The target is an anti-sigma factor antagonist from Clostridia.

Target sequence: MIINVEINDLNFIIRTAGWLDTNAAPALGAEIEKIVKAESIVLDFKELEYISSSGIRQVVAAYKKAKAMEAEFSVINVGNAVMEVFTLTNLDQKIHILPLAEPVK

Starting minibinder sequence: MKSLAEQIYDYLMNNPDEKERIEKASTKFLHKLLEEYIESDEDDDEAELRIALLIELLMSLRKGDKEFLVKATEGKGEILLETLKEAVEYAKNQ

Backbone model:
């Protein structure tokens, strides 16, 4: 898994690529733990191919941390396979989750 | 020998009406546990484990992937079974 963090003042974008599984989840957790103060935290899943239950736990942990800081939290560019897990868990009702945008013709 | 997780999987896949009932109950209970976990200020390792086990069961049944379930729940089949019993009880009271 590849993680890229973009910071603009108190606005964080964390981009993950590959598989967010048991082996990779701690790395995402470590990046979230580094955030002490934020106005927004965005998880960008454009390049994410797979998420396990361990990955879901890290997304929930990030959401709770953002909520504790009163930061806005969203997950964007979510592909179909990953979105199925969010709908299964009903997390798409609690967390602002946006599907991967379709190109305009 | 079959693990308890494997026995649960085989039973459900061979009994479609029970599979549907257990999937519905597990989904309702998963949503309850996850909502409570999200709203809690405390770390709750037991809640995290039960949430993970329910996700893994539901995904395995949807994909027809027994090996995924067995591997993901290794050593935790009794907790999975107890969680399913609680899910069924929760669904009865809805």
């Amino acid at each position: 898994m590849i993680i890229n963090v973009e910071i603009n003042d108190l606005n964080f974008i964390i981009r993950t690529a590959g598989w967010l599984d048991t082996n990779a989840a701690p790395a995402l957790g470590a990046e979230i733990e580094k955030i002490v103060k934020a106005e927004s935290i965005v998880l960008d899943f454009k390049e994410l191919e797979y998420i396990s239950s361990s990955g879901i736990r890290q997304v929930v942990a990030a959401y709770k941390k953002a909520k504790a800081m009163e930061a806005e939290f969203s997950v964007i560019n979510v592909g179909n396979a990953v979105m199925e897990v969010f709908t299964l868990t009903n997390l798409d009702q609690k967390i602002h989750i946006l599907p991967l945008a379709e190109p305009v013709k | 020998m079959k693990s308890l997780a494997e026995q649960i999987y085989d039973y459900l896949m061979n009994n479609p009406d029970e599979k549907e009932r257990i999937e519905k109950a597990s989904t309702k209970f998963l949503h309850k546990l996850l909502e409570e976990y999200i709203e809690s200020d405390e770390d709750d390792d037991e809640a995290e484990l039960r949430i993970a086990l329910l996700i893994e069961l539901l995904m395995s049944l949807r994909k027809g992937d027994k090996e995924f379930l067995v591997k993901a729940t290794e050593g935790k089949g009794e907790i999975l079974l107890e969680t399913l019993k609680e899910a069924v009880e929760y669904a009865k009271n809805q």

All structures and binding outcomes here are computed predictions, not measurements.

Trial 1 changes the binder's histidine 31 to threonine, tyrosine 37 to tryptophan and glutamate 56 to arginine. Predicted binding is weaker, so the starting design remains the template, the best design so far, on which each trial builds. Thr31 hydrogen-bonds to target Asn90 but loses histidine's bond to the backbone of target Leu88. Trp37 leaves target Val60 and Lys64 for Ser53 and Arg57, and Arg56 bonds to target Tyr50 instead of Ser53.

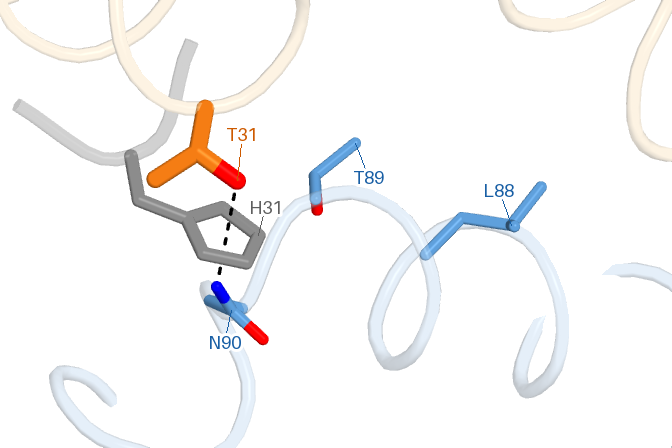
Histidine 31 to threonine by target Leu88, Thr89 and Asn90, with the old side chain gray, the new one orange and the target blue. Dashes in these pictures mark polar contacts in a single prediction; the text goes by what most predictions agree on, which may be fewer bonds.

Trial 2 changes histidine 31 to tyrosine, leucine 58 to isoleucine and phenylalanine 68 to leucine. Relative to the template, modelled binding deteriorates. Tyr31 still lies against target Thr89 and Asn90 but lacks the Leu88 backbone bond, suggesting that a ring alone is not enough. Ile58 retains contact with target Leu88, Leu68 loses a faint contact with target Tyr50, and binder Glu48 loses its salt bridge to target Arg57.

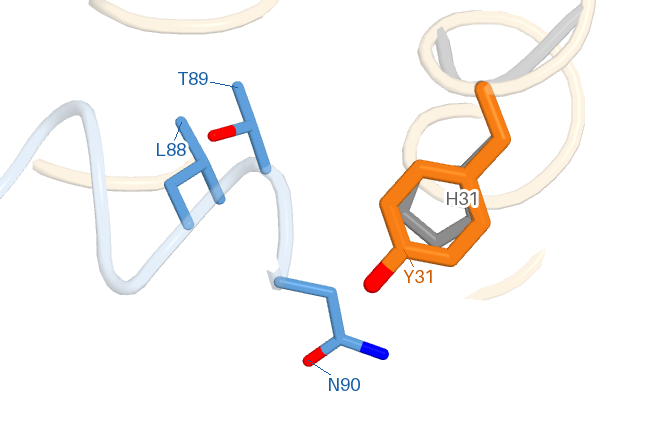
Histidine 31 to tyrosine by target Leu88, Thr89 and Asn90, with the old binder overlaid on the new pose.

Trial 3 mutates tyrosine 37 to aspartate, alanine 52 to glutamate and isoleucine 55 to threonine. Predicted target binding is diminished. Asp37 trades packing against target Val60 for a salt bridge to Arg57. Glu52 rests against target Ser53, while Thr55 gives up isoleucine's close fit with target Ser53 and Thr89. The new contacts probably fail to repay the lost hydrophobic packing.

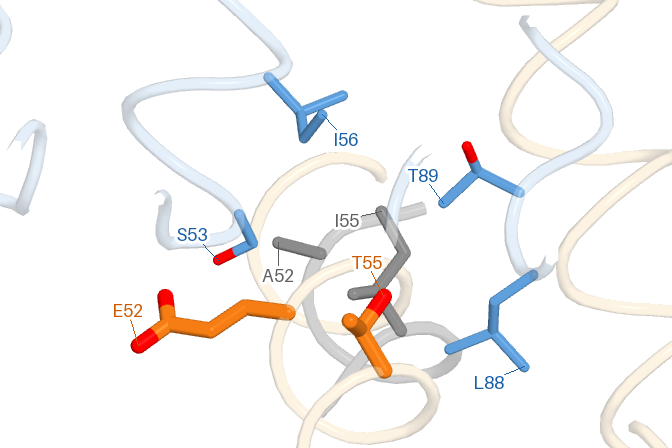
Isoleucine 55 to threonine and alanine 52 to glutamate by target Ser53, Ile56, Leu88 and Thr89.

In trial 4, binding after changing leucine 34 to glycine and phenylalanine 68 to glutamine is predicted to be weaker. Leu34 covers target Thr89 and Leu91, whereas neither new residue holds a steady contact. Glycine removes a hydrophobic side chain and may also loosen the binder's second helix.

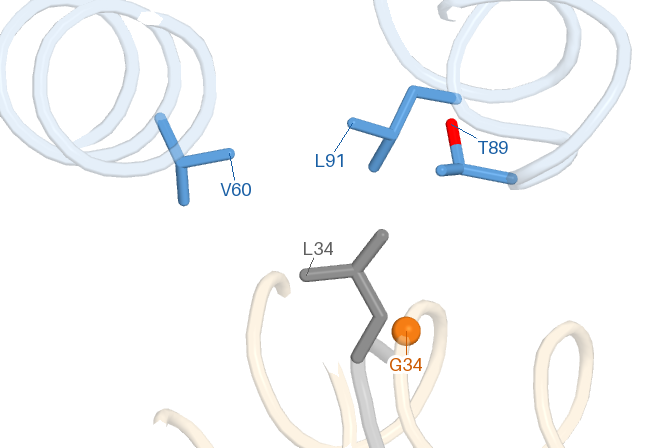
Leucine 34 to glycine by target Val60, Thr89 and Leu91.

Trial 5 changes leucine 30 to lysine and tyrosine 37 to arginine. Computed binding deteriorates sharply. In the template, Leu30 meets target Thr89 and Tyr37 meets target Val60. The variant cannot be placed reliably, so its contacts are unknown, but charged side chains plausibly suit these packing sites poorly.

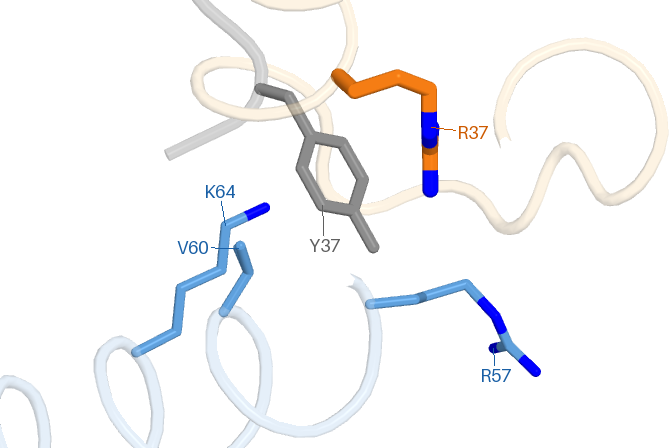
Tyrosine 37 to arginine by target Arg57, Val60 and Lys64.

Trial 6 mutates leucine 30 to lysine, glutamate 39 to leucine and phenylalanine 68 to tyrosine. Predicted binding is greatly diminished, and the pose is again uncertain. Leucine cannot reproduce the salt bridge from Glu39 to target Lys67. Lys30, shared with the previous trial, is a likely contributor, although it is not tested alone.

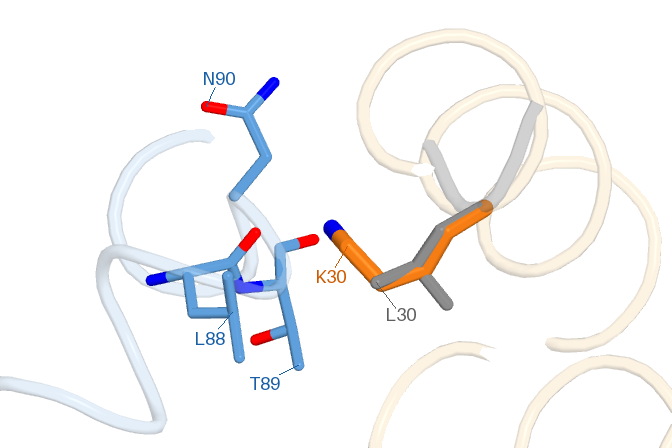
Leucine 30 to lysine by target Leu88, Thr89 and Asn90, with the variant overlaid on the earlier pose.

Trial 7 changes tyrosine 37 to glutamine and isoleucine 38 to tyrosine. Modelled binding after these replacements is weaker. Gln37 only grazes target Lys64. Tyr38 takes over target Val60 and reaches Leu91, but leaves Tyr63. Binder Leu34 loses target Leu91, so the large ring seems to redistribute packing more than add to it.

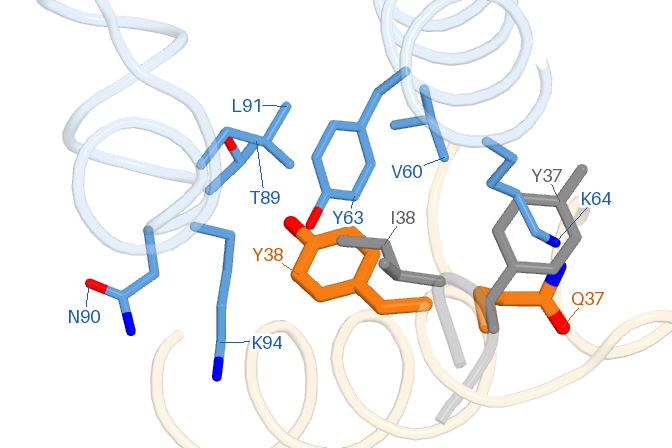
Isoleucine 38 to tyrosine and tyrosine 37 to glutamine by target Val60, Tyr63, Lys64, Leu91 and Lys94.

Trial 8 changes lysine 63 to histidine and threonine 73 to serine. Relative to the template, predicted binding improves greatly, and both replacements carry forward. Where Lys63 has no steady partner, His63 hydrogen-bonds to target Glu84. The binder's neighboring Arg62 also gains packing and a salt bridge with that glutamate. Position 73 stays out of contact, so engaging this acidic residue is the likelier explanation.

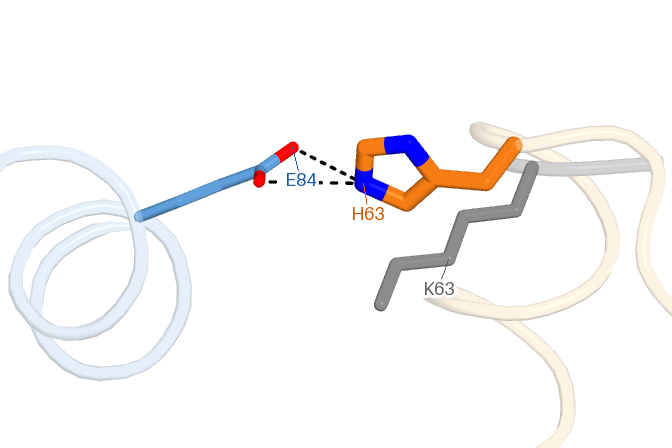
Lysine 63 to histidine by target Glu84.

Trial 9 mutates threonine 27 to alanine, leucine 30 to methionine and glutamate 56 to histidine. Computed binding is greatly diminished against the new template. Position 27 remains off the interface, and Met30 adds target Leu88 to the existing Thr89 contact. Position 56 shifts its faint contact from target Ser52 and Ser53 to Tyr50, and binder Ile55 loses target Ser53. Loosening around that serine may outweigh the gains, which include a salt bridge from binder Asp43 to target Arg57.

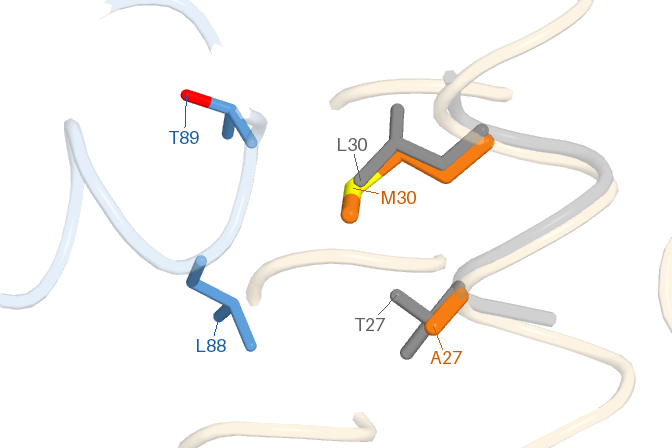
Leucine 30 to methionine and threonine 27 to alanine, with target Leu88 and Thr89.

In trial 10, binding after changing phenylalanine 29 to tyrosine and glutamate 48 to glutamine is predicted to be stronger. Both replacements enter the template. Gln48 still lies against target Arg57, with a hydrogen bond in place of the salt bridge, so a neutral partner appears sufficient there. Position 29 has no steady target contact either way, and the contacts do not clearly explain the gain.

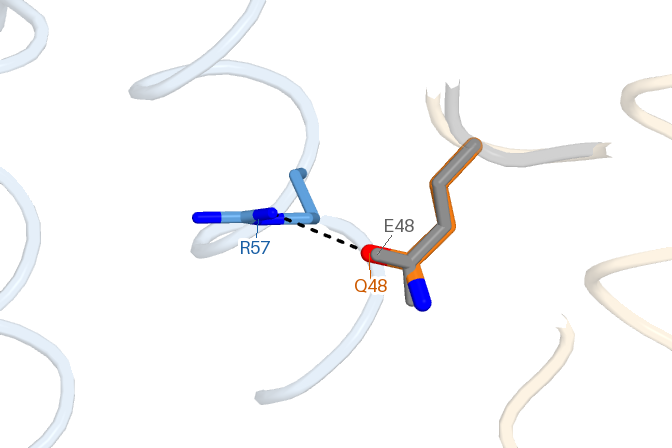
Glutamate 48 to glutamine by target Arg57.

Trial 11 changes glutamate 20 to lysine, glutamate 23 to alanine and lysine 28 to leucine. Modelled binding persists essentially unchanged, and the template is kept. None of these positions engages the target before or after, which may explain why the charge changes are tolerated.

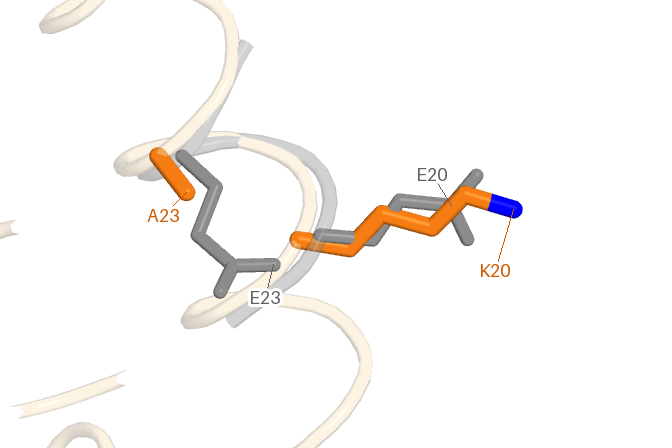
Glutamate 20 to lysine and glutamate 23 to alanine, with no target residue near enough to draw.

Trial 12 mutates isoleucine 38 to valine, glutamine 48 to asparagine and methionine 59 to phenylalanine. Predicted target binding is much diminished. Val38 keeps target Tyr63, but the shorter Asn48 loses the hydrogen bond to target Arg57. Phe59 retains target Glu84 and Val85 while losing Leu88, perhaps because a rigid ring cannot follow the surface as methionine does. Binder Glu56 also stops packing against target Ser53.

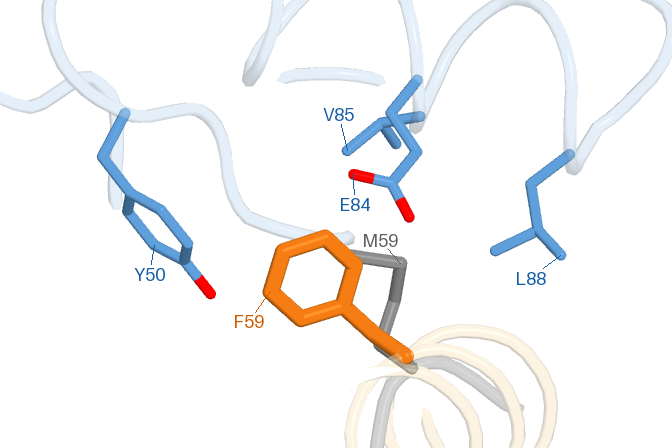
Methionine 59 to phenylalanine by target Tyr50, Glu84, Val85 and Leu88.

Trial 13 changes isoleucine 38 to methionine, glutamate 39 to aspartate and valine 70 to leucine. Computed binding is stronger, and all three carry forward. In the outgoing template, Ile38 rests only on target Tyr63, whereas Met38 also reaches Leu91, Lys94 and Ile95. Asp39 merely brushes target Lys67 and Leu70 has no steady target contact, so the long, flexible methionine is the most plausible source of the gain.

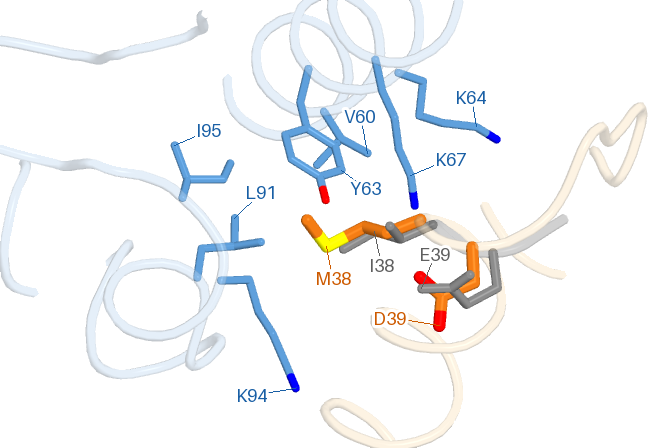
Isoleucine 38 to methionine and glutamate 39 to aspartate by target Tyr63, Lys67, Leu91, Lys94 and Ile95.

Trial 14 changes alanine 52 to leucine and leucine 58 to phenylalanine. Relative to the template, predicted binding deteriorates sharply. Leu52 presses more closely on target Ser53, and Phe58 keeps target Leu88. However, binder Ile55 loses target Ile56, binder Met59 loses target Leu88, and binder Glu35 loses its salt bridge to target Lys94. The added bulk may keep the third helix from seating well.

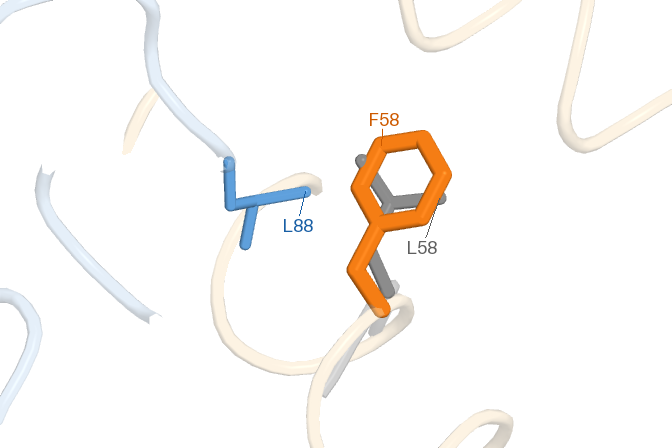
Leucine 58 to phenylalanine by target Leu88.

Trial 15 mutates leucine 34 to alanine, glutamate 35 to methionine and glutamate 56 to arginine. Modelled binding is greatly diminished. Ala34 no longer reaches target Leu91. Met35 lies against target Asn90, Leu91 and Lys94 but cannot form the salt bridge. Arg56 gives up glutamate's hydrogen bonding to target Ser53 for glancing contact with Trp19 and Tyr50. The new packing apparently cannot make up for these losses.

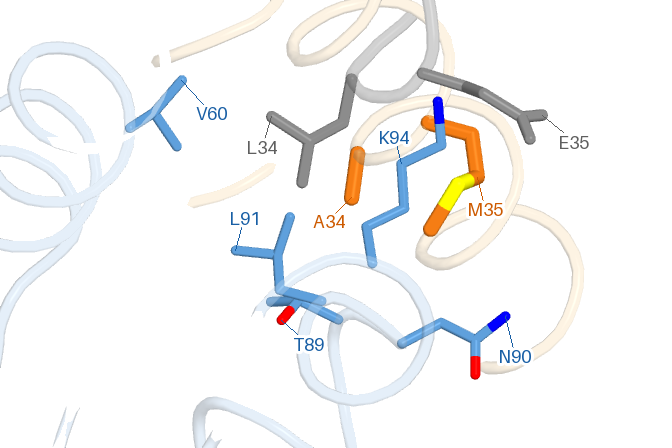
Glutamate 35 to methionine and leucine 34 to alanine by target Thr89, Asn90, Leu91 and Lys94.

In trial 16, binding after changing histidine 31 to leucine and glutamate 56 to phenylalanine is predicted to be far weaker. Leu31 keeps target Thr89 and Asn90, and Phe56 settles on target Tyr50, but these nonpolar side chains cannot hydrogen-bond to target Leu88 and Ser53. Binder Met38 also slips from target Leu91 and Lys94 toward Val60, and the salt bridge from binder Glu35 disappears.

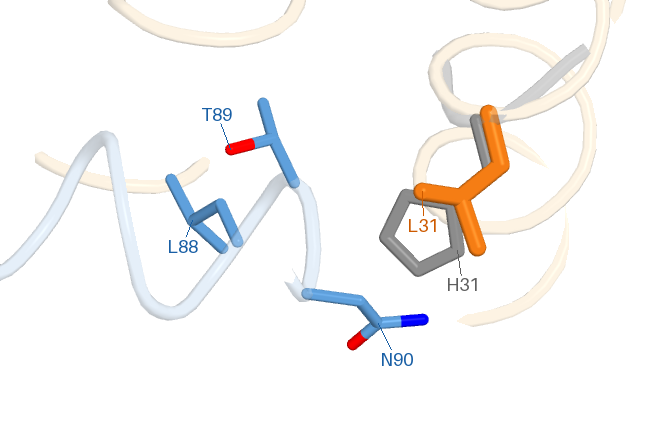
Histidine 31 to leucine by target Leu88, Thr89 and Asn90, with the old binder overlaid on the new pose.

Trial 17 changes serine 40 to lysine and glutamate 56 to aspartate. Relative to the template, computed binding deteriorates. Position 40 bonds to target Lys64 through its backbone, and lysine preserves this. Asp56 still hydrogen-bonds to target Ser53 but no longer packs against it or reaches its backbone, suggesting that length matters even when charge is kept.

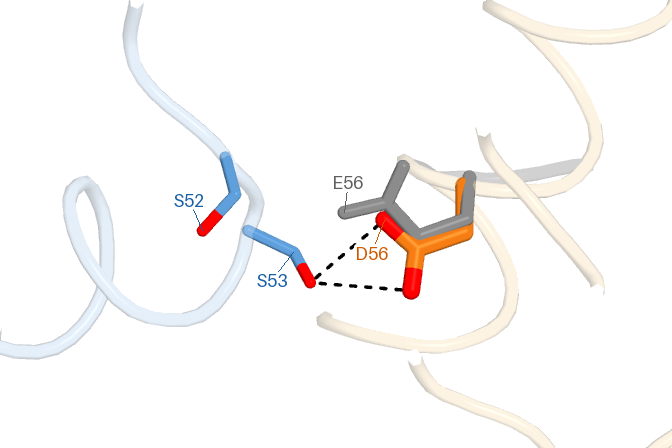
Glutamate 56 to aspartate by target Ser52 and Ser53.

The best design overall is the template from trial 13, predicted to bind far better than the start. Its new residues are Tyr29, Met38, Asp39, Gln48, His63, Leu70 and Ser73.

Final sequence: MKSLAEQIYDYLMNNPDEKERIEKASTKYLHKLLEEYMDSDEDDDEAQLRIALLIELLMSLRHGDKEFLLKASEGKGEILLETLKEAVEYAKNQ

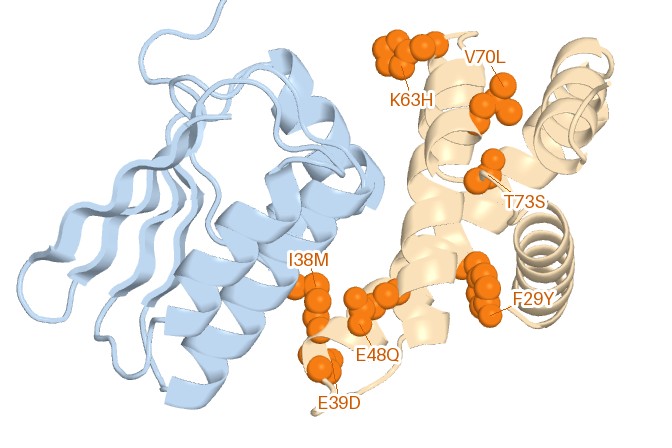
The final complex, with the target pale blue, the binder pale orange and side chains that differ from the start as orange spheres.

Because every trial combines replacements, preferences at single positions are inferences. The predictions favor a hydrophobic binder face in which Leu30, Leu34, Ile55, Leu58 and Met59 cover the target around Val85, Leu88, Thr89 and Leu91. Binder Tyr37 extends this face onto target Val60, and a flexible Met38 spans target Tyr63, Leu91, Lys94 and Ile95. Around it, they favor polar side chains with enough reach: His31 for the target's Leu88 backbone, Glu35 for its Lys94, Gln48 for its Arg57 and Glu56 for its Ser53. Binder Arg62 and His63 engage target Glu84, the contact that accompanies the largest predicted gain.

The predictions disfavor variants with lysine at binder position 30, a charge at 37, a small residue at 34, a polar one at 55, or extra bulk at 52, 58 and 59. They also disfavor shortening the side chains at 48 and 56, or trading the hydrogen bonds at 31 and 56 for nonpolar contact.